The target is a polymer-forming cytoskeletal protein from Methanomicrobiaceae, possibly a single domain of it: MKVFRDGNTFIAPAGSYFEGNVKINGDFVVPPLTHFWGVLDVAGNLELGPRSSVKSRVLCRNAVIGPHTEINGPLRASGDVTICDSAKIKTIEAAGDVILRPGVETGDVKSEGTIYVYGKVKSGKLFGRQVKVLRDPIQNPNPVSEDPRVPLRKDRSSSL

The starting binder is a nanobody: QVQLVESGGGLVRPGGSLRLSCAASGSIFWGYILGWYRQAPGKQRELVARIYTGIITRYADSVKGRFTISRDNAKNAVYLQMNSLKPEDTAVYYCNALDYERGLRQYWGQGTQVTVSS

Structure prediction before any mutation:
Amino acid sequence: MKVFRDGNTFIAPAGSYFEGNVKINGDFVVPPLTHFWGVLDVAGNLELGPRSSVKSRVLCRNAVIGPHTEINGPLRASGDVTICDSAKIKTIEAAGDVILRPGVETGDVKSEGTIYVYGKVKSGKLFGRQVKVLRDPIQNPNPVSEDPRVPLRKDRSSSL
Amino acid sequence: QVQLVESGGGLVRPGGSLRLSCAASGSIFWGYILGWYRQAPGKQRELVARIYTGIITRYADSVKGRFTISRDNAKNAVYLQMNSLKPEDTAVYYCNALDYERGLRQYWGQGTQVTVSS
Repeated sequence: MKVFRDGNTFIAPAGSYFEGNVKINGDFVVPPLTHFWGVLDVAGNLELGPRSSVKSRVLCRNAVIGPHTEINGPLRASGDVTICDSAKIKTIEAAGDVILRPGVETGDVKSEGTIYVYGKVKSGKLFGRQVKVLRDPIQNPNPVSEDPRVPLRKDRSSSL
Repeated sequence: QVQLVESGGGLVRPGGSLRLSCAASGSIFWGYILGWYRQAPGKQRELVARIYTGIITRYADSVKGRFTISRDNAKNAVYLQMNSLKPEDTAVYYCNALDYERGLRQYWGQGTQVTVSS
């Protein structure tokens, strides 16, 4: 199974299926519909594309976990974690902030920072320095943000 | 099929700032790597900045610390904030989308002119 390389960023090929454990010594970009049967161990940042799956644990620095993904083991991040809409994760542990978007299903979530819950989420216990429950900012668009996580946390009405 | 439309170019003095915007048709942020390239007269098109889904970025050495790429999923837009502009930054800037689901197919905008001059 080949992995494309762009400097220190590794990119999985579309439609990839990894039978064993995967260890990436940099940042890892995973396209949609990519499936891992073993451990996914990423030294850098992980971007896991929509509808992808990992059958075992995921280790990384920062993570963006795409919508409708499934991680059947613990997700352990040494930085920030964003879990996009309707993803299913067994448990989450992050040294930074955790963002849970609408429709996410997870077990216990542990964060050394703030856990942001946007809309309706099914979770176990949430352990963070703070837990903030907010309206989904995508339904109420915010000003342009340079943060790749969810838009600024404002309660703002707007029409589509 | 993806359509990309750039805006925000113009004439600016050295040391000034501009913000380029690129509007994309449809929901393209997943499955696509987005970027900005530039081409000065008589030179080859070169990468300026690249952003994957939101947290992984790459910059050309000549723009590190001065330019920032970002994307806004709600607006289907990608941005290039250009600070501390130099005459060497004068070029046509192109928005690019690389479809890594379909064999690394690329889509290009029409370009927006940035001129940095006294």

The site combines strands bearing target D6, T9, I11, V29, E47 and V64 with loops bearing P31, P32, P50 and P67. The binder meets the strands mainly with CDR2, and the prolines with CDR1 and CDR3. Numbering runs sequentially along each chain, without an antibody scheme. All structures and effects come from comparing predicted complexes, and none is measured.

The first mutant has F29S in CDR1 and G54A in CDR2. F29 has no steady contact, and G54 forms a backbone hydrogen bond with target E47. It is predicted to perform far better than the start and becomes the parent sequence. The pose shifts, S29 grazes target E146, and A54 keeps the bond while packing against target E47 and V64. The added methyl plausibly fills a small space, though F29S may contribute.

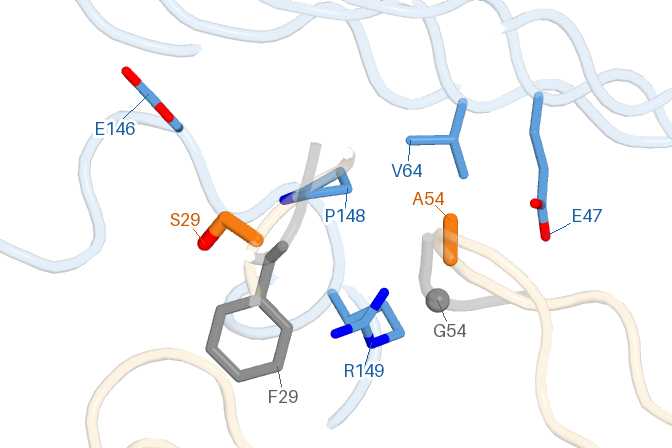
G54A and F29S near target E47, V64 and E146, with old side chains gray, new ones orange and target residues blue. Only one of the repeated predictions is pictured each time, with dashes for its possible hydrogen bonds; the description keeps to bonds found in a majority of the models.

Y52F and Y59S alter CDR2, where Y52 hydrogen-bonds to target D6 and rests on T9, I11 and V29, while Y59 has no steady contact. What follows for modelled binding is impairment. F52 keeps the packing but lacks the hydroxyl that reached D6. Whether that loss, the shifted pose or Y59S is responsible remains unclear.

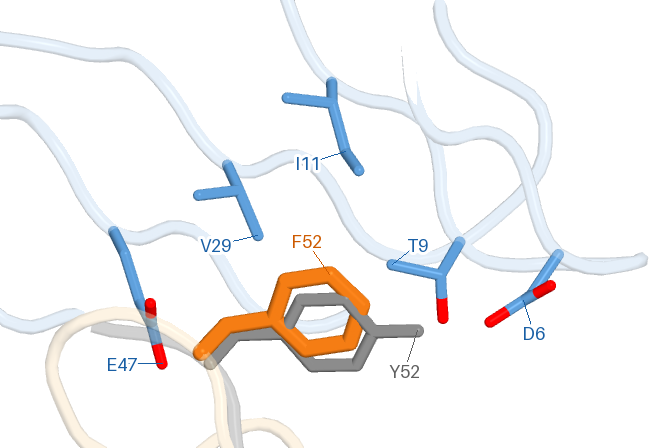
Y52F with target D6, T9, I11 and V29.

Next come W30Y and A54E. W30, in CDR1, spreads over target L48 to P50, V64, G66, P67, E146 and P148, and hydrogen-bonds to the E146 backbone; A54 touches target E47 and V64. The pair is predicted to be highly detrimental relative to the parent sequence. Y30 reaches only target P32 and P50, while E54 gains a salt bridge to target R149 but sits near the like-charged D147. The smaller ring probably covers too little surface, and charge repulsion may add to the cost.

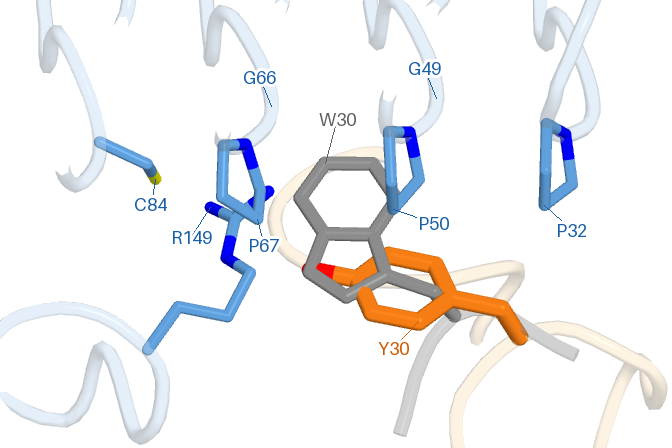
W30Y near target P32, P50 and P67.

W30G removes that broad ring, and I56A shortens a CDR2 residue that lies against target D27, N45 and E47. Once both are in the sequence, predicted affinity is far lower. No reliable pose emerges, plausibly because two hydrophobic contacts are stripped away together.

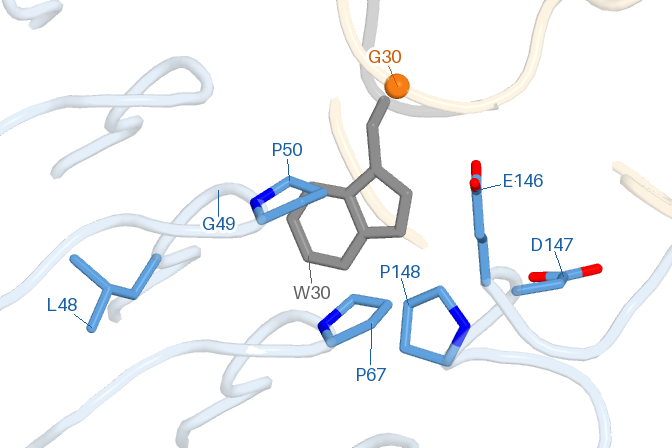
W30G, laid onto the parent sequence's pose, near target L48, G49, P50 and P67.

Y52M and I55M replace the tyrosine beside target D6 and an isoleucine that touches target N45 and V64 and shares a backbone hydrogen bond with E47. These changes are expected to lower affinity sharply. The complex cannot be modelled with confidence. Methionine is hydrophobic but flexible, and may hold this stretch less firmly.

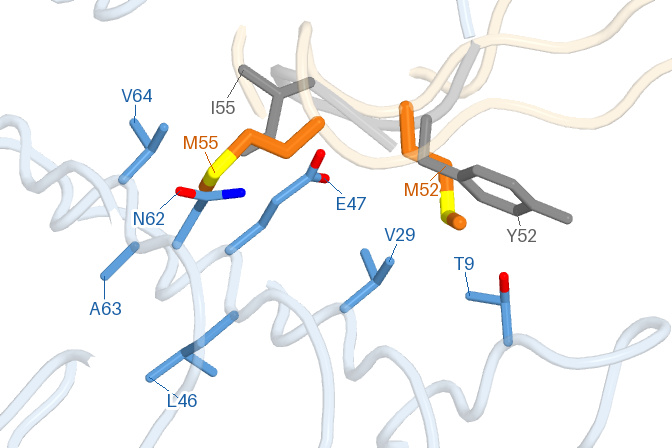
I55M and Y52M, laid onto the parent sequence's pose, near target T9, V29, E47 and V64.

Another mutant pairs I56L, at the contact with target D27, N45 and E47, with T57A, whose threonine has no steady partner. Given these, the binder is predicted to bind much worse. L56 keeps the same partners, but the pose moves and binder I55 loses target N45. The contacts explain little; both old residues are β-branched and may help keep the backbone extended.

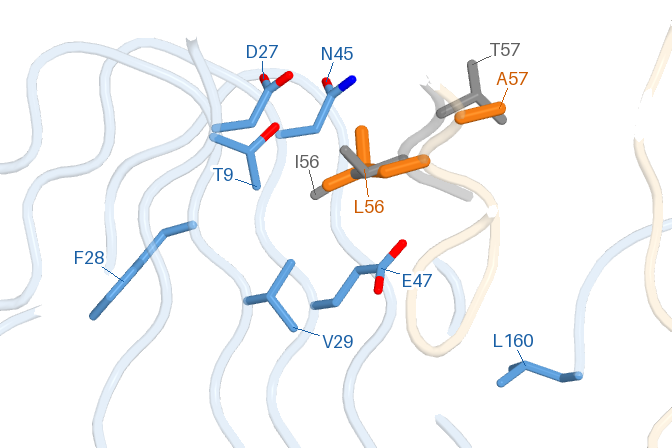
I56L and T57A beside target D27, N45 and E47.

T53G and A54G remove neighboring CDR2 side chains: T53 hydrogen-bonds to target E47 through both side chain and backbone, and A54 packs against target E47 and V64. In the prediction, this form performs far worse than the parent sequence. Backbone bonds survive, and G53 adds one to target R149, but the side-chain bond and methyl packing disappear. Adjacent glycines probably also loosen the loop.

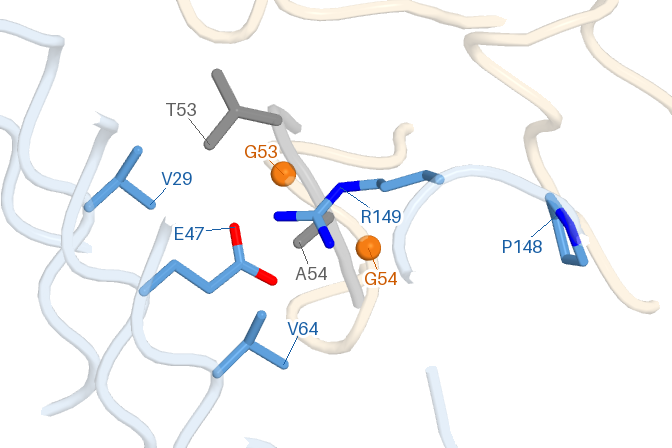
A54G and T53G with target E47, V64 and R149.

The binder is then changed by R58G and Y100H. R58, in CDR2, forms a salt bridge with target D6. Y100, in CDR3, covers target I11, V29 and P31 and hydrogen-bonds to the V29 backbone. The computed result is severe impairment, with no dependable pose. A smaller, more polar ring may suit that hydrophobic patch poorly, and glycine cannot make the salt bridge.

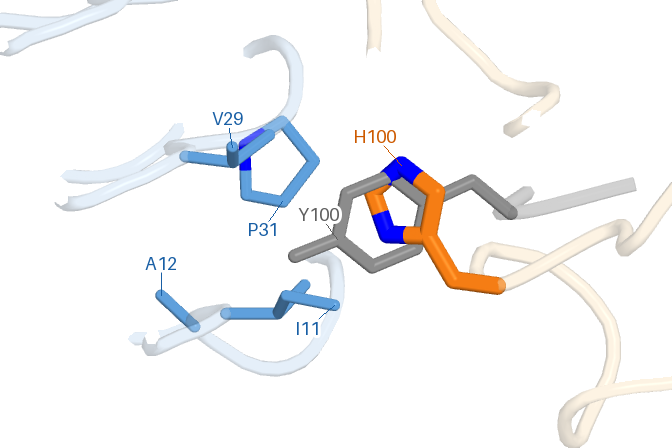
Y100H near target I11, V29 and P31.

A54G together with I55K alters the two residues that lie on target V64. Relative to the parent sequence, this is predicted to be very detrimental to binding. The model finds no convincing placement. A likely reason is that one nonpolar contact is deleted and the other is given a charge.

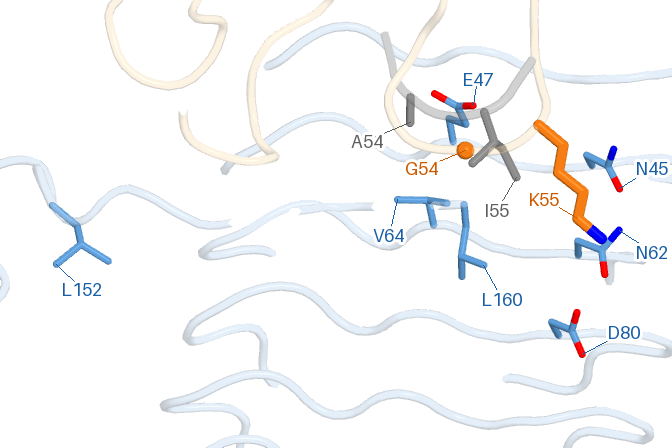
I55K and A54G near target N45, E47 and V64.

W30M replaces the ring over target P50 and P67, while R50N replaces a CDR2 arginine paired with target D6. With both in place, expected affinity is far lower, and the pose is uncertain. Methionine lacks a flat face for the prolines and asparagine lacks a charge for the aspartate, so either could be responsible.

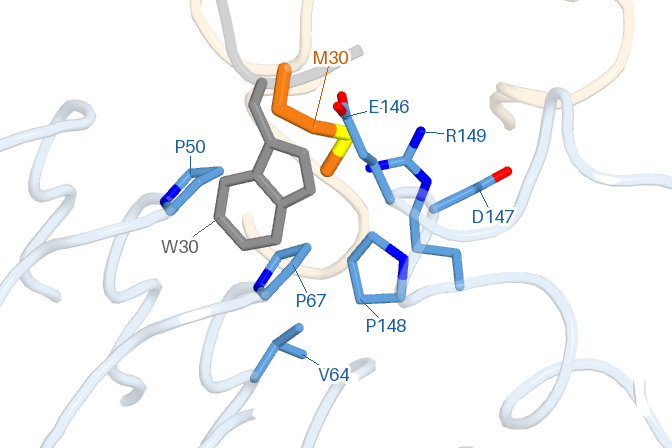
W30M, laid onto the parent sequence's pose, near target P50, V64 and P67.

T53S and I56V each trim one carbon, from the hydrogen-bond partner of target E47 and from the residue on target D27, N45 and E47. They are expected to reduce affinity greatly. S53 keeps both kinds of bond, and V56 trades target N45 for T9 and V29 as the pose shifts. The contacts do not account for so large a drop.

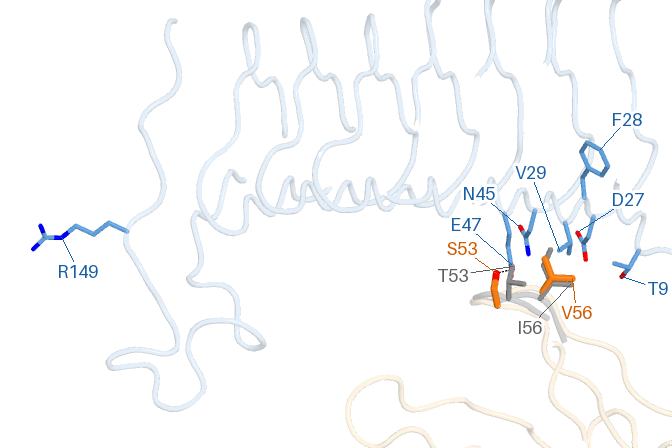
I56V and T53S with target T9, D27, V29 and E47.

T53E and A54P change two residues whose backbones both bond to target E47. With them, the model expects much poorer binding and gives no trustworthy pose. Glutamate would put a negative charge beside E47, and proline has no backbone NH to donate, so both plausibly disrupt the pairing.

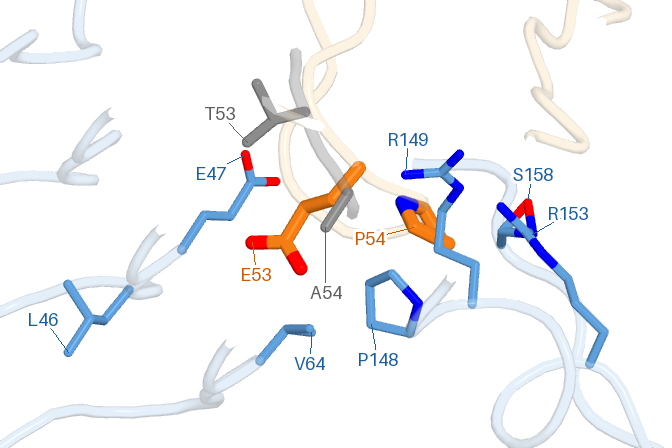
T53E and A54P, laid onto the parent sequence's pose, near target E47 and V64.

A54L enlarges the methyl on target E47 and V64, and Y100R replaces the ring on target I11, V29 and P31. This mutant's predicted performance is far below that of the parent sequence. L54 retains only the backbone bond, and R100 merely brushes target V29 to P31. Leucine seems too large for its space, and arginine a poor cover for a nonpolar patch.

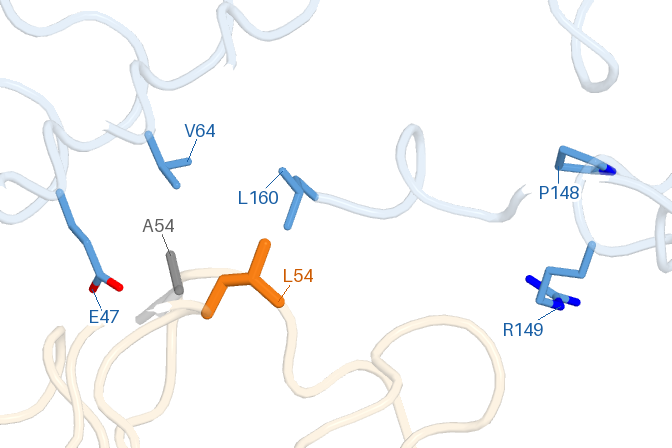
A54L near target E47 and V64.

T53N changes the side chain bonded to target E47, and E101L a CDR3 glutamate resting on target P32. What follows in the model is enhanced binding, and both changes enter the parent sequence. N53 keeps both kinds of hydrogen bond, and L101 settles on target P31. In the shifted pose, binder I55 gains target E47 and N62, while binder R58 loses its salt bridge. Leucine may suit the prolines better than a charge does, but neither change is tested alone.

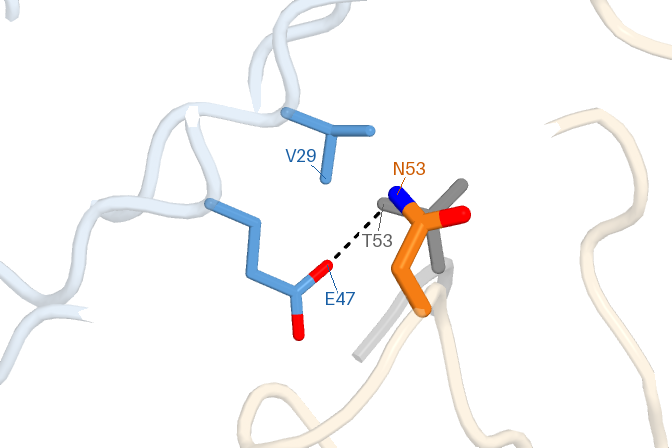
T53N beside target V29 and E47, with the old binder laid onto the new pose.

S27Y enlarges a CDR1 residue with no steady contact, and A54N replaces the methyl on target V64. Together they are predicted to be strongly detrimental. Y27 reaches target N142 and D147, and binder W30 and G31 gain backbone bonds to target R149, while N54 still touches V64. These added contacts do not explain the loss; asparagine may be too large or polar at position 54.

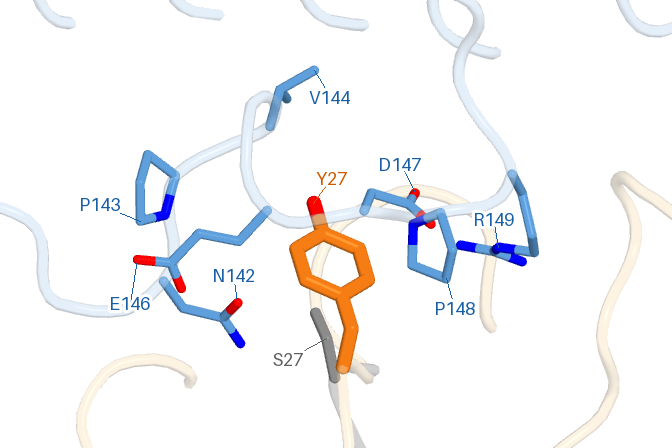
S27Y near target N142, D147 and R149.

N53V removes the amide bonded to target E47, and L104Y alters a CDR3 leucine with no steady partner. Once they are introduced, predicted affinity is lower. Y104 reaches target F4 and binder R58 regains its salt bridge, but V53 cannot make the side-chain hydrogen bond, and binder W30 and A54 leave target V64. Those losses probably outweigh the gains.

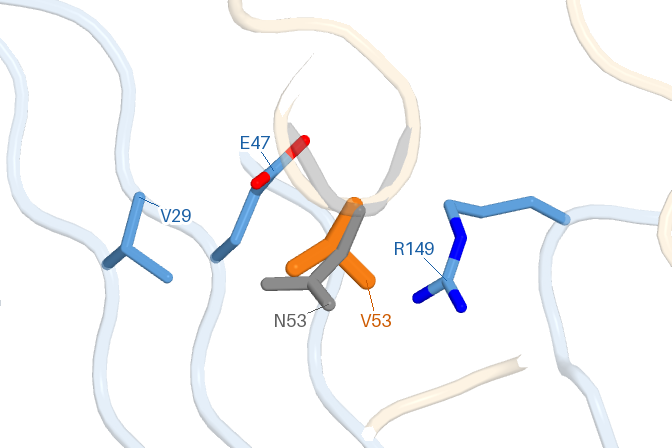
N53V with target V29, E47 and R149.

R50K and Y52G change two partners of target D6: the arginine forms a salt bridge, and the tyrosine forms a hydrogen bond while lying on target T9 and V29. The pair is expected to raise affinity over the parent sequence and is kept. K50 preserves the salt bridge, and G52 hardly touches the target. As the pose shifts, binder I33 reaches target I11, N53 packs against target E47, and L104 meets target F4. Removing the ring may let the surfaces settle together, though R50K could also contribute. The tyrosine's hydrogen bond is evidently dispensable in this setting.

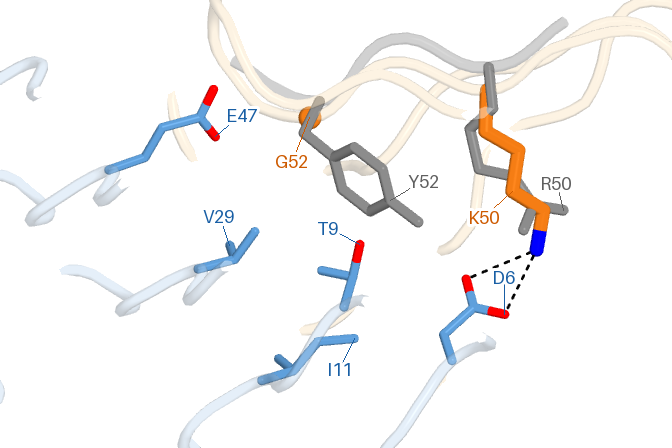
Y52G and R50K with target D6, T9, I11, V29 and E47.

The best design carries F29S, R50K, Y52G, T53N, G54A and E101L. It has a confidently modelled interface and is predicted to bind far better than the start: QVQLVESGGGLVRPGGSLRLSCAASGSISWGYILGWYRQAPGKQRELVAKIGNAIITRYADSVKGRFTISRDNAKNAVYLQMNSLKPEDTAVYYCNALDYLRGLRQYWGQGTQVTVSS

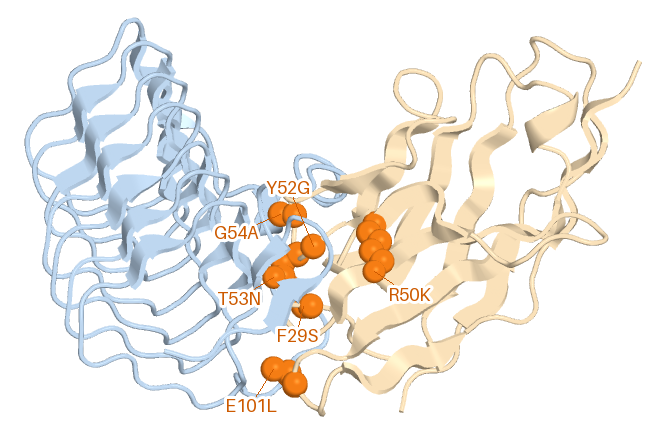
The final complex, with the target pale blue, the binder pale orange and side chains that differ from the start as orange spheres.

The predictions favor a binder whose residues 53 to 56 run along target E47 with backbone hydrogen bonds. Within that stretch they favor a neutral hydrogen-bonding side chain at 53, best asparagine, then alanine at 54, and isoleucines at 55 and 56 against target N45, V64 and D27. Around it they favor tryptophan at 30 over target G49 and P50, tyrosine at 100 over target I11, V29 and P31, and a positive charge at 50 for target D6. Glycine at 52 is favored alongside K50, and leucine at 101 alongside N53.

Because every mutant carries two changes, single-position preferences remain inferences. The predictions argue against shrinking binder W30, replacing Y100 with histidine or arginine, putting proline or anything larger than alanine at 54, and adding charge at 53 to 55. Even conservative changes at 55 and 56 appear only in mutants that fare poorly, and extra contacts with the target's C-terminal stretch, such as those to D147 and R149, are no assurance of better predicted binding.